The target is a transcription regulator TrmB N-terminal domain-containing protein from unclassified Candidatus Bathyarchaeota.

Target sequence: MLYVKRGSGFCMPLSKFEALVLMALAREGPLTITGIRRHTGISPSAVYTAVRGLRVKGLVVEEQEKEFPFRRFITATEKGLKVAGLLRDVEKLLQGG

Starting antibody Fv, numbered sequentially along each chain: VH: EVQLVQSGPELKKPGASVKVSCKASGYTFTSNRMNWVRQAPGQGLEWMGWINTDTGEPTYADDFKGRFVFSLDTSVSTAYLQISSLKAEDTAVYYCERTNGGSNWGQGTLVTVSS VL: DIQVTQSPSSLSASVGDRVTITCITSTDSNSVRNWYQQKPGKVPKLLISGGTTLQPGVPSRFSGSGSGTDFTLTISSLQPEDVATYYCLQSRPLGYTFGQGTKVEIK

All structures and binding effects described here are computer predictions, not measurements.

The first round puts leucine in place of VH Thr59 and lysine in place of VL Asn30. Predicted binding is improved. Leucine gives up a hydrogen bond to target Arg71, while lysine rests against target Thr77 instead of Val61. These contacts do not clearly explain the gain. Both swaps enter the running best.

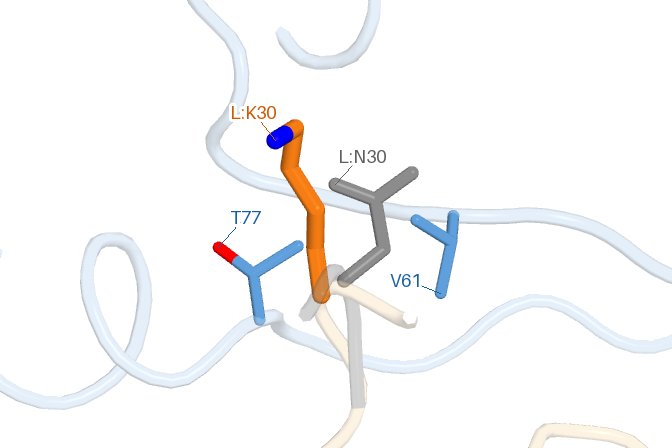
Lysine in place of VL Asn30 near target Val61 and Thr77, with the old side chain gray, the new one orange and target residues blue. These views use one predicted model apiece and draw its polar contacts as dashes; the text follows the consensus of the predictions, so the two can differ.

Glutamate in place of VH Arg33, with isoleucine in place of VL Leu94, is predicted to diminish binding sharply. No reliable complex emerges, and the pair is dropped. Arginine hydrogen-bonded to the backbone of target Pro30, a role the shorter, acidic glutamate is ill suited to fill. Leucine lay against target Glu63, Gln64, Glu65 and Phe73, where different branching could also matter.

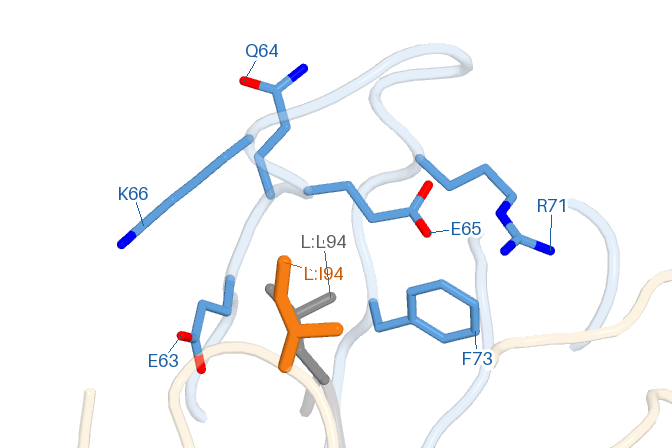
Isoleucine in place of VL Leu94, overlaid on the earlier pose beside target Glu63 to Lys66, Arg71 and Phe73.

With arginine in place of VH Ser31 and serine in place of VL Leu94, the antibody is less likely to bind, by the model. Arginine gains a salt bridge to target Glu28 but approaches the like-charged Arg27. Serine hydrogen-bonds to target Glu63 yet loses leucine's packing on Gln64, Glu65 and Phe73. The new polar bonds apparently fail to cover these costs, and neither swap stays.

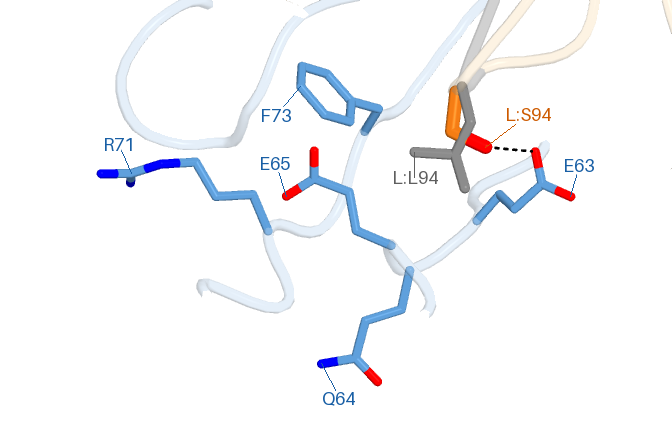
Serine in place of VL Leu94, with target Glu63, Gln64, Glu65, Arg71 and Phe73.

Next come lysine in place of VH Ser31 and asparagine in place of VL Arg92. Predicted binding is greatly reduced, with no dependable pose, so the running best stands. Neutral asparagine cannot reproduce arginine's salt bridge to target Glu63. Serine bonded to target His39 through its backbone, which lysine could also do, but the added charge may sit badly near target Arg27.

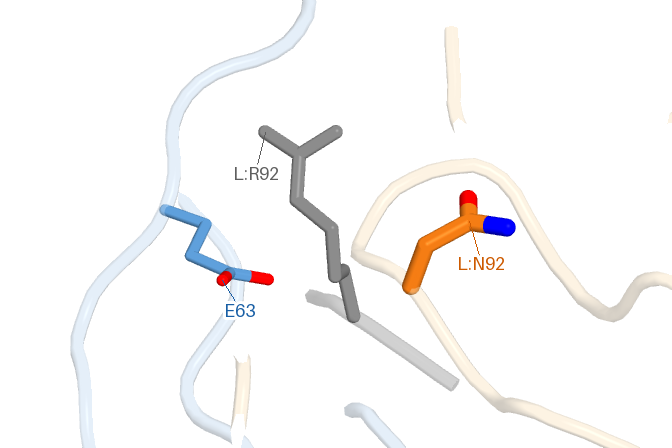
Asparagine in place of VL Arg92, with target Glu63.

Alanine in place of VL Arg92 and methionine in place of VL Leu94 make binding far less likely, by the model, and are discarded. The placement of the antibody becomes uncertain. Alanine removes the charge facing target Glu63, and methionine, though hydrophobic, may fit against target Phe73 less snugly than leucine.

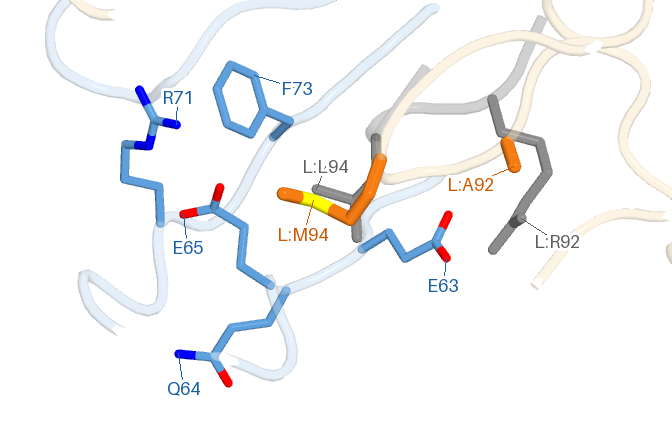
Alanine in place of VL Arg92 and methionine in place of VL Leu94, overlaid on the earlier pose near target Glu63, Glu65 and Phe73.

The following round tries lysine in place of VL Arg92 and tryptophan in place of VL Pro93. Predicted binding falls steeply, no trustworthy pose is found, and both are set aside. Lysine preserves the charge, though not arginine's hydrogen-bonding geometry. Proline nestled against target Val61, Glu62, Glu63, Phe73 and Thr75, a strand surface that may have no room for tryptophan.

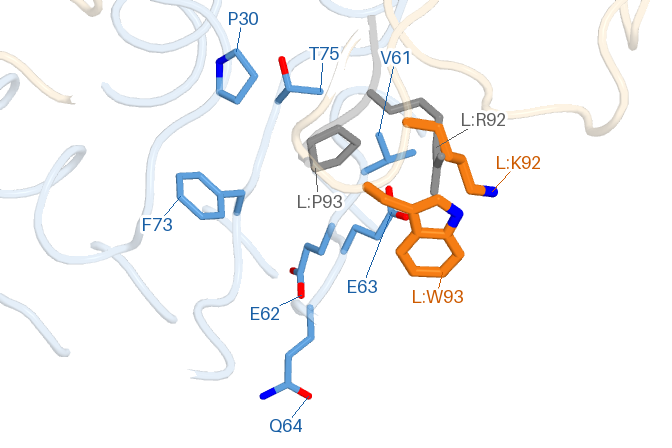
Lysine in place of VL Arg92 and tryptophan in place of VL Pro93, overlaid on the earlier pose near target Val61 to Gln64, Phe73 and Thr75.

Threonine in place of VL Arg33, together with proline in place of VL Leu94, is predicted to diminish binding severely. The model settles on no convincing complex, and neither is kept. Arginine held target Glu78 through a salt bridge, packing and a backbone hydrogen bond. Threonine lacks its charge and reach, while proline may distort CDR-L3.

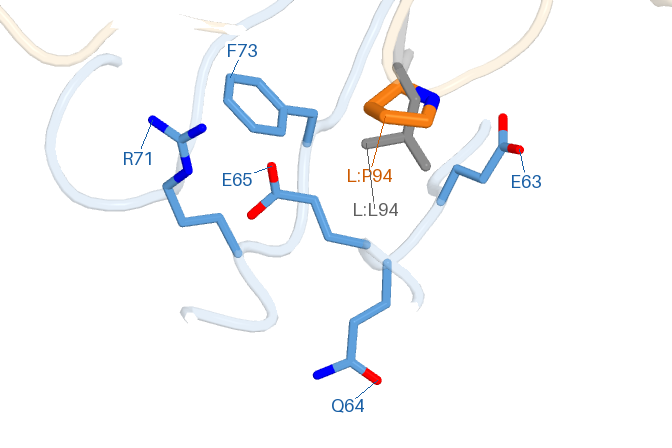
Proline in place of VL Leu94, overlaid on the earlier pose beside target Glu63, Gln64, Glu65 and Phe73.

With lysine in place of VH Glu57 and threonine in place of VH Leu59, predicted binding is much reduced. The pose is unresolved, and the running best is retained. Threonine merely restores the starting residue, so suspicion falls on lysine, which replaces a salt bridge to target Arg71 with likely repulsion.

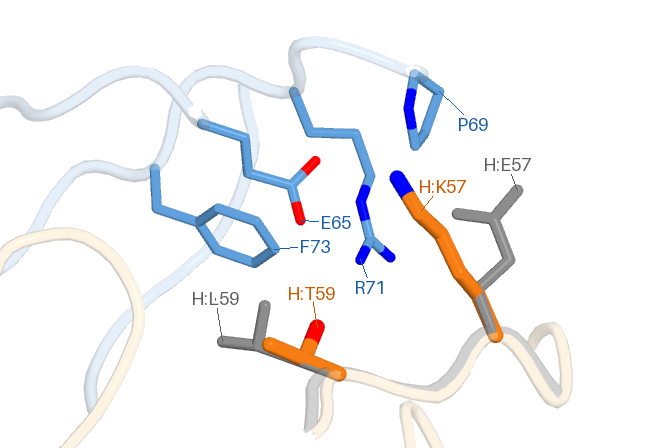
Lysine in place of VH Glu57 and threonine in place of VH Leu59, overlaid on the earlier pose near target Glu65, Pro69 and Arg71.

Another round combines asparagine in place of VL Gly51 with serine in place of VL Leu94. This variant is far less likely to bind, by the model, has no reliable pose and is dropped. Glycine only grazed target Glu78. Since serine at VL 94 previously allowed a complex, asparagine may add crowding or backbone strain to the loss of leucine's packing.

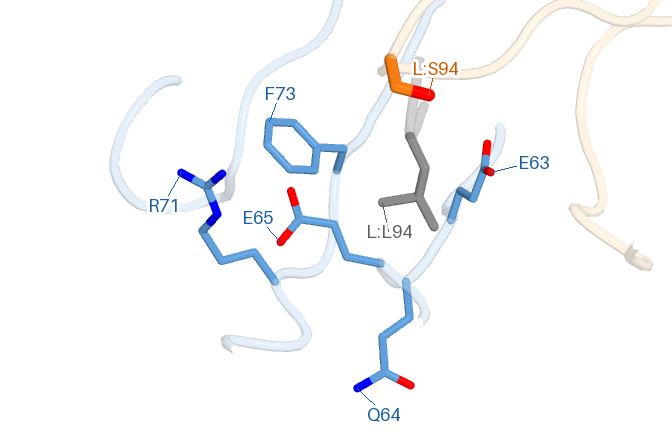
Serine in place of VL Leu94, beside target Glu63, Gln64, Glu65 and Phe73.

Leucine in place of VH Asn52 and glutamate in place of VH Asp54 are predicted to boost binding. Asparagine had no lasting contact, whereas leucine packs against target Phe73, a natural hydrophobic partner. Glutamate preserves the salt bridge to target Arg38, and VH Asn32 gains contacts with target Glu28. Any of these may contribute, and both swaps join the running best.

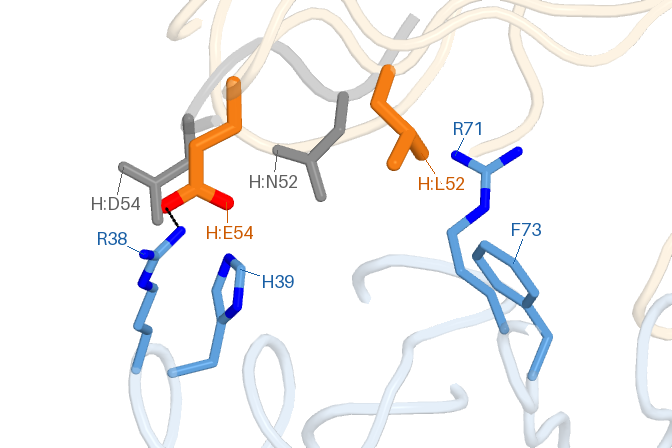
Leucine in place of VH Asn52 and glutamate in place of VH Asp54, with target Arg38, His39, Arg71 and Phe73.

With glutamate in place of VH Thr55 and proline in place of VH Glu57, predicted binding is improved. Threonine made no stable contact, but the longer glutamate packs on target Leu31, Thr32 and Phe73 and hydrogen-bonds to Thr32's side chain and backbone. Proline exchanges the salt bridge to target Arg71 for packing on Pro69 and Arg71, and both new residues bond to Arg71 through their backbones. This network apparently outweighs the loss of the contacts just gained by VH Leu52 and Asn32. Both swaps are carried forward.

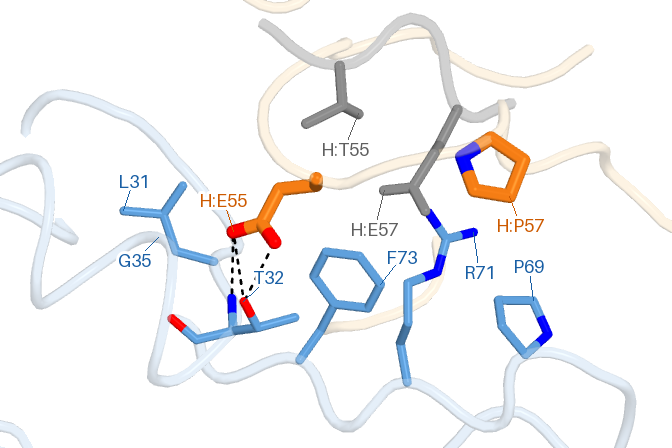
Glutamate in place of VH Thr55 and proline in place of VH Glu57, with the old binder overlaid on the new pose near target Leu31, Thr32, Pro69, Arg71 and Phe73.

Isoleucine in place of VH Pro58, with valine in place of VL Pro93, is predicted to diminish binding greatly and is not adopted. Valine touches the same target residues as proline, and isoleucine gains a backbone bond to target Arg71. However, VH Glu55 loses its hold on target Thr32. The prolines may therefore matter for loop shape.

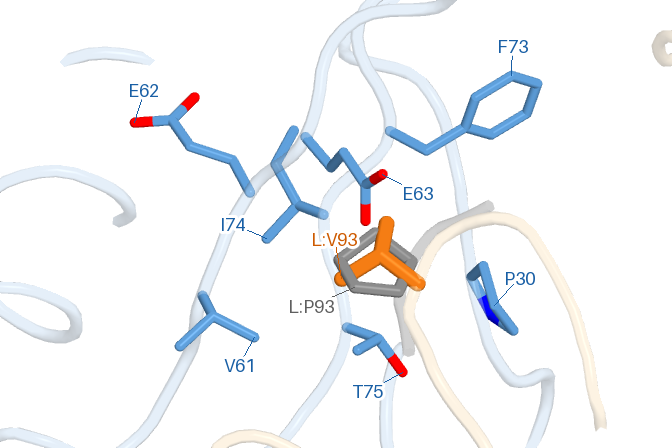
Valine in place of VL Pro93, with target Val61, Glu62, Glu63, Phe73 and Thr75.

Glycine in place of VH Leu52 and glutamine in place of VL Ser29 leave predicted binding essentially unchanged, so the running best stays. The old residues only brushed target Leu31 and Val61, respectively, and the new ones make no lasting contact. VH Arg33 loses its bonds to the target backbone, perhaps offset by a new backbone bond from VL Leu94 to target Glu63.

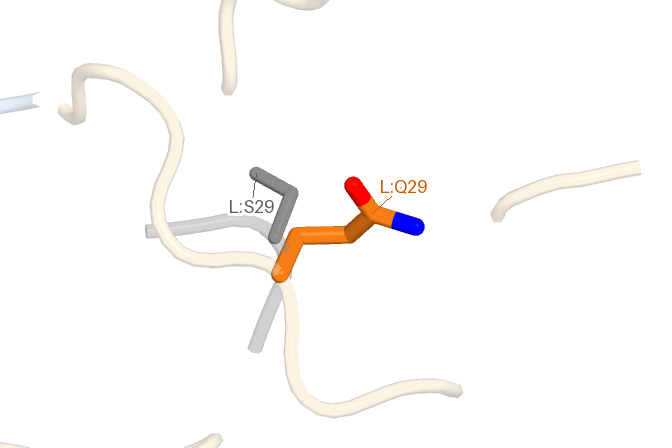
Glutamine in place of VL Ser29, with no target residue near enough to draw.

With tyrosine in place of VH Leu59 and methionine in place of VL Tyr96, the antibody is about as likely to bind, by the model. The new tyrosine packs on target Glu65 as leucine did, while methionine gives up only a glancing contact with target Pro30. VH Arg33 again loses its bonds to the target backbone as others form elsewhere. Neither swap is taken up.

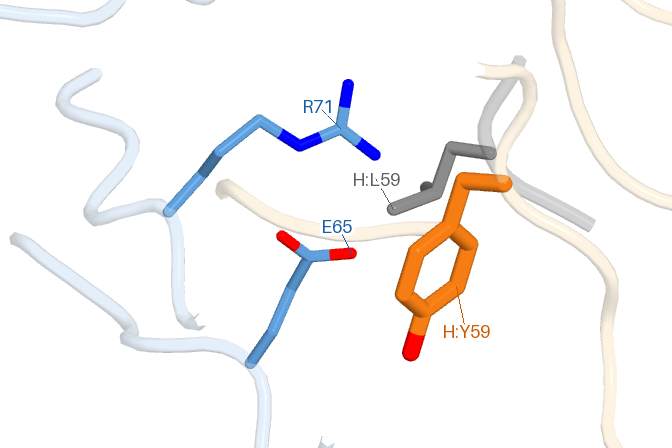
Tyrosine in place of VH Leu59, with target Glu65 and Arg71.

Aspartate in place of VH Glu54 and threonine in place of VH Glu55 restore two starting residues. Predicted binding is reduced, and the glutamates remain. In the running best, Glu54 now hydrogen-bonds to target Arg38 and His39, whereas aspartate forms a salt bridge to Arg38. Threonine loses the whole network around target Thr32, which seems the likelier cost.

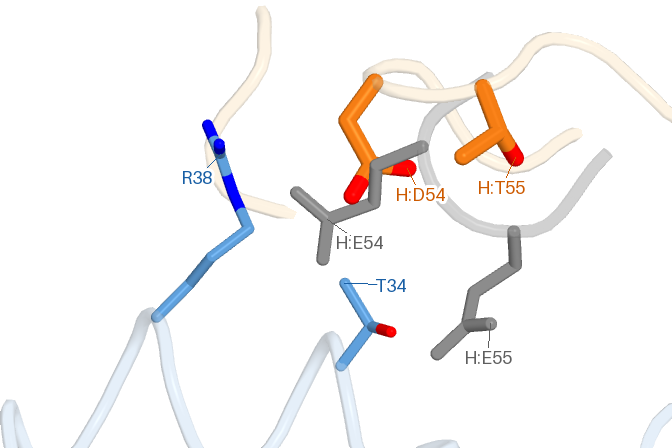
Aspartate in place of VH Glu54 and threonine in place of VH Glu55, with the old binder overlaid on the new pose near target Thr34 and Arg38.

Tyrosine in place of VH Glu55, with isoleucine in place of VL Leu94, is predicted to diminish binding, and the pair is left behind. Isoleucine maintains the packing on target Glu63, Glu65 and Phe73, but tyrosine abandons target Thr32 and only skims Arg71. Size alone appears no substitute for glutamate's hydrogen-bond acceptors.

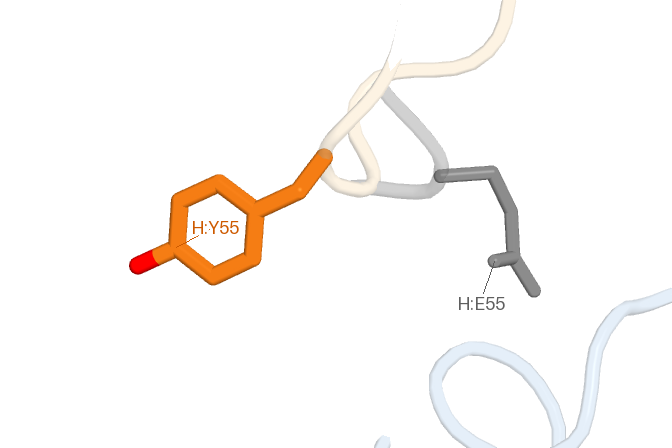
Tyrosine in place of VH Glu55, with the old binder overlaid on the new pose and no target residue near enough to draw.

Histidine in place of VH Gly56 and leucine in place of VH Pro57 make binding much less likely, by the model, and are not kept. Histidine finds no steady partner. Leucine still packs on target Arg71 but loses the backbone bond to it and the contact with Pro69, while VH Glu55 releases target Thr32. Glycine and proline probably shape the turn that positions this glutamate.

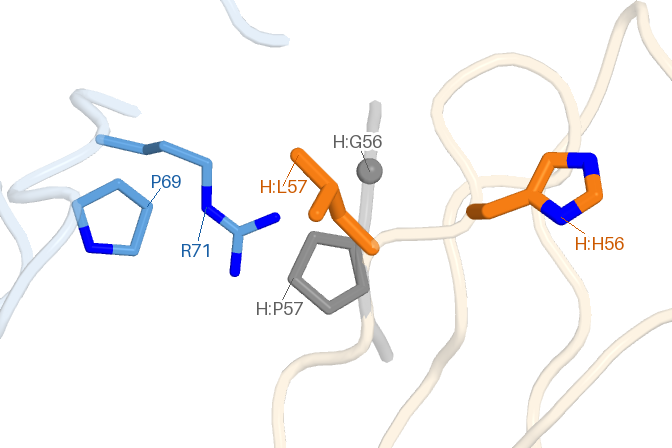
Histidine in place of VH Gly56 and leucine in place of VH Pro57, with target Pro69 and Arg71.

The best design overall carries VH Leu52, Glu54, Glu55, Pro57 and Leu59, plus VL Lys30. Its modelled interface is confident, and its predicted binding is greatly improved over the start.

Final sequence: VH: EVQLVQSGPELKKPGASVKVSCKASGYTFTSNRMNWVRQAPGQGLEWMGWILTEEGPPLYADDFKGRFVFSLDTSVSTAYLQISSLKAEDTAVYYCERTNGGSNWGQGTLVTVSS VL: DIQVTQSPSSLSASVGDRVTITCITSTDSKSVRNWYQQKPGKVPKLLISGGTTLQPGVPSRFSGSGSGTDFTLTISSLQPEDVATYYCLQSRPLGYTFGQGTKVEIK

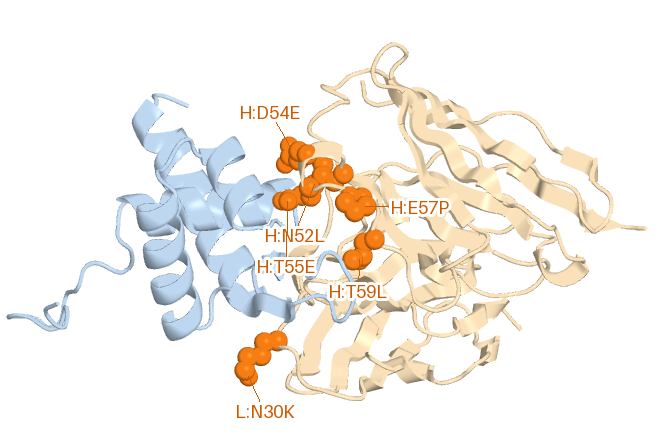
The final complex, with the target pale blue, the binder pale orange and side chains that differ from the start as orange spheres.

Because the swaps came in pairs, individual roles remain inferences. On VH, the predictions favor glutamate at 55, reaching target Thr32 from a loop that keeps Gly56, Pro57 and Pro58. Proline at 57 suits target Pro69 and Arg71, and an acidic residue at 54 suits target Arg38. VH Arg33 and Trp50 meet target Pro30 and Phe73, respectively, and VH Lys65 pairs with target Glu67. VH 52 and 59 and VL 29 and 96 appear more tolerant.

On VL, the predictions favor arginines at 33 and 92 opposite target Glu78 and Glu63, with Lys30 against target Thr77 and glycine at 51. They also favor compact proline at 93 and hydrophobic leucine at 94 on the target strands around Glu63 and Phe73. They weigh against removing those arginines, adding bulk at VL 93, reversing the charge of VH Arg33, placing positive residues at VH 31 or 57, and pulling VH Glu55 away from target Thr32.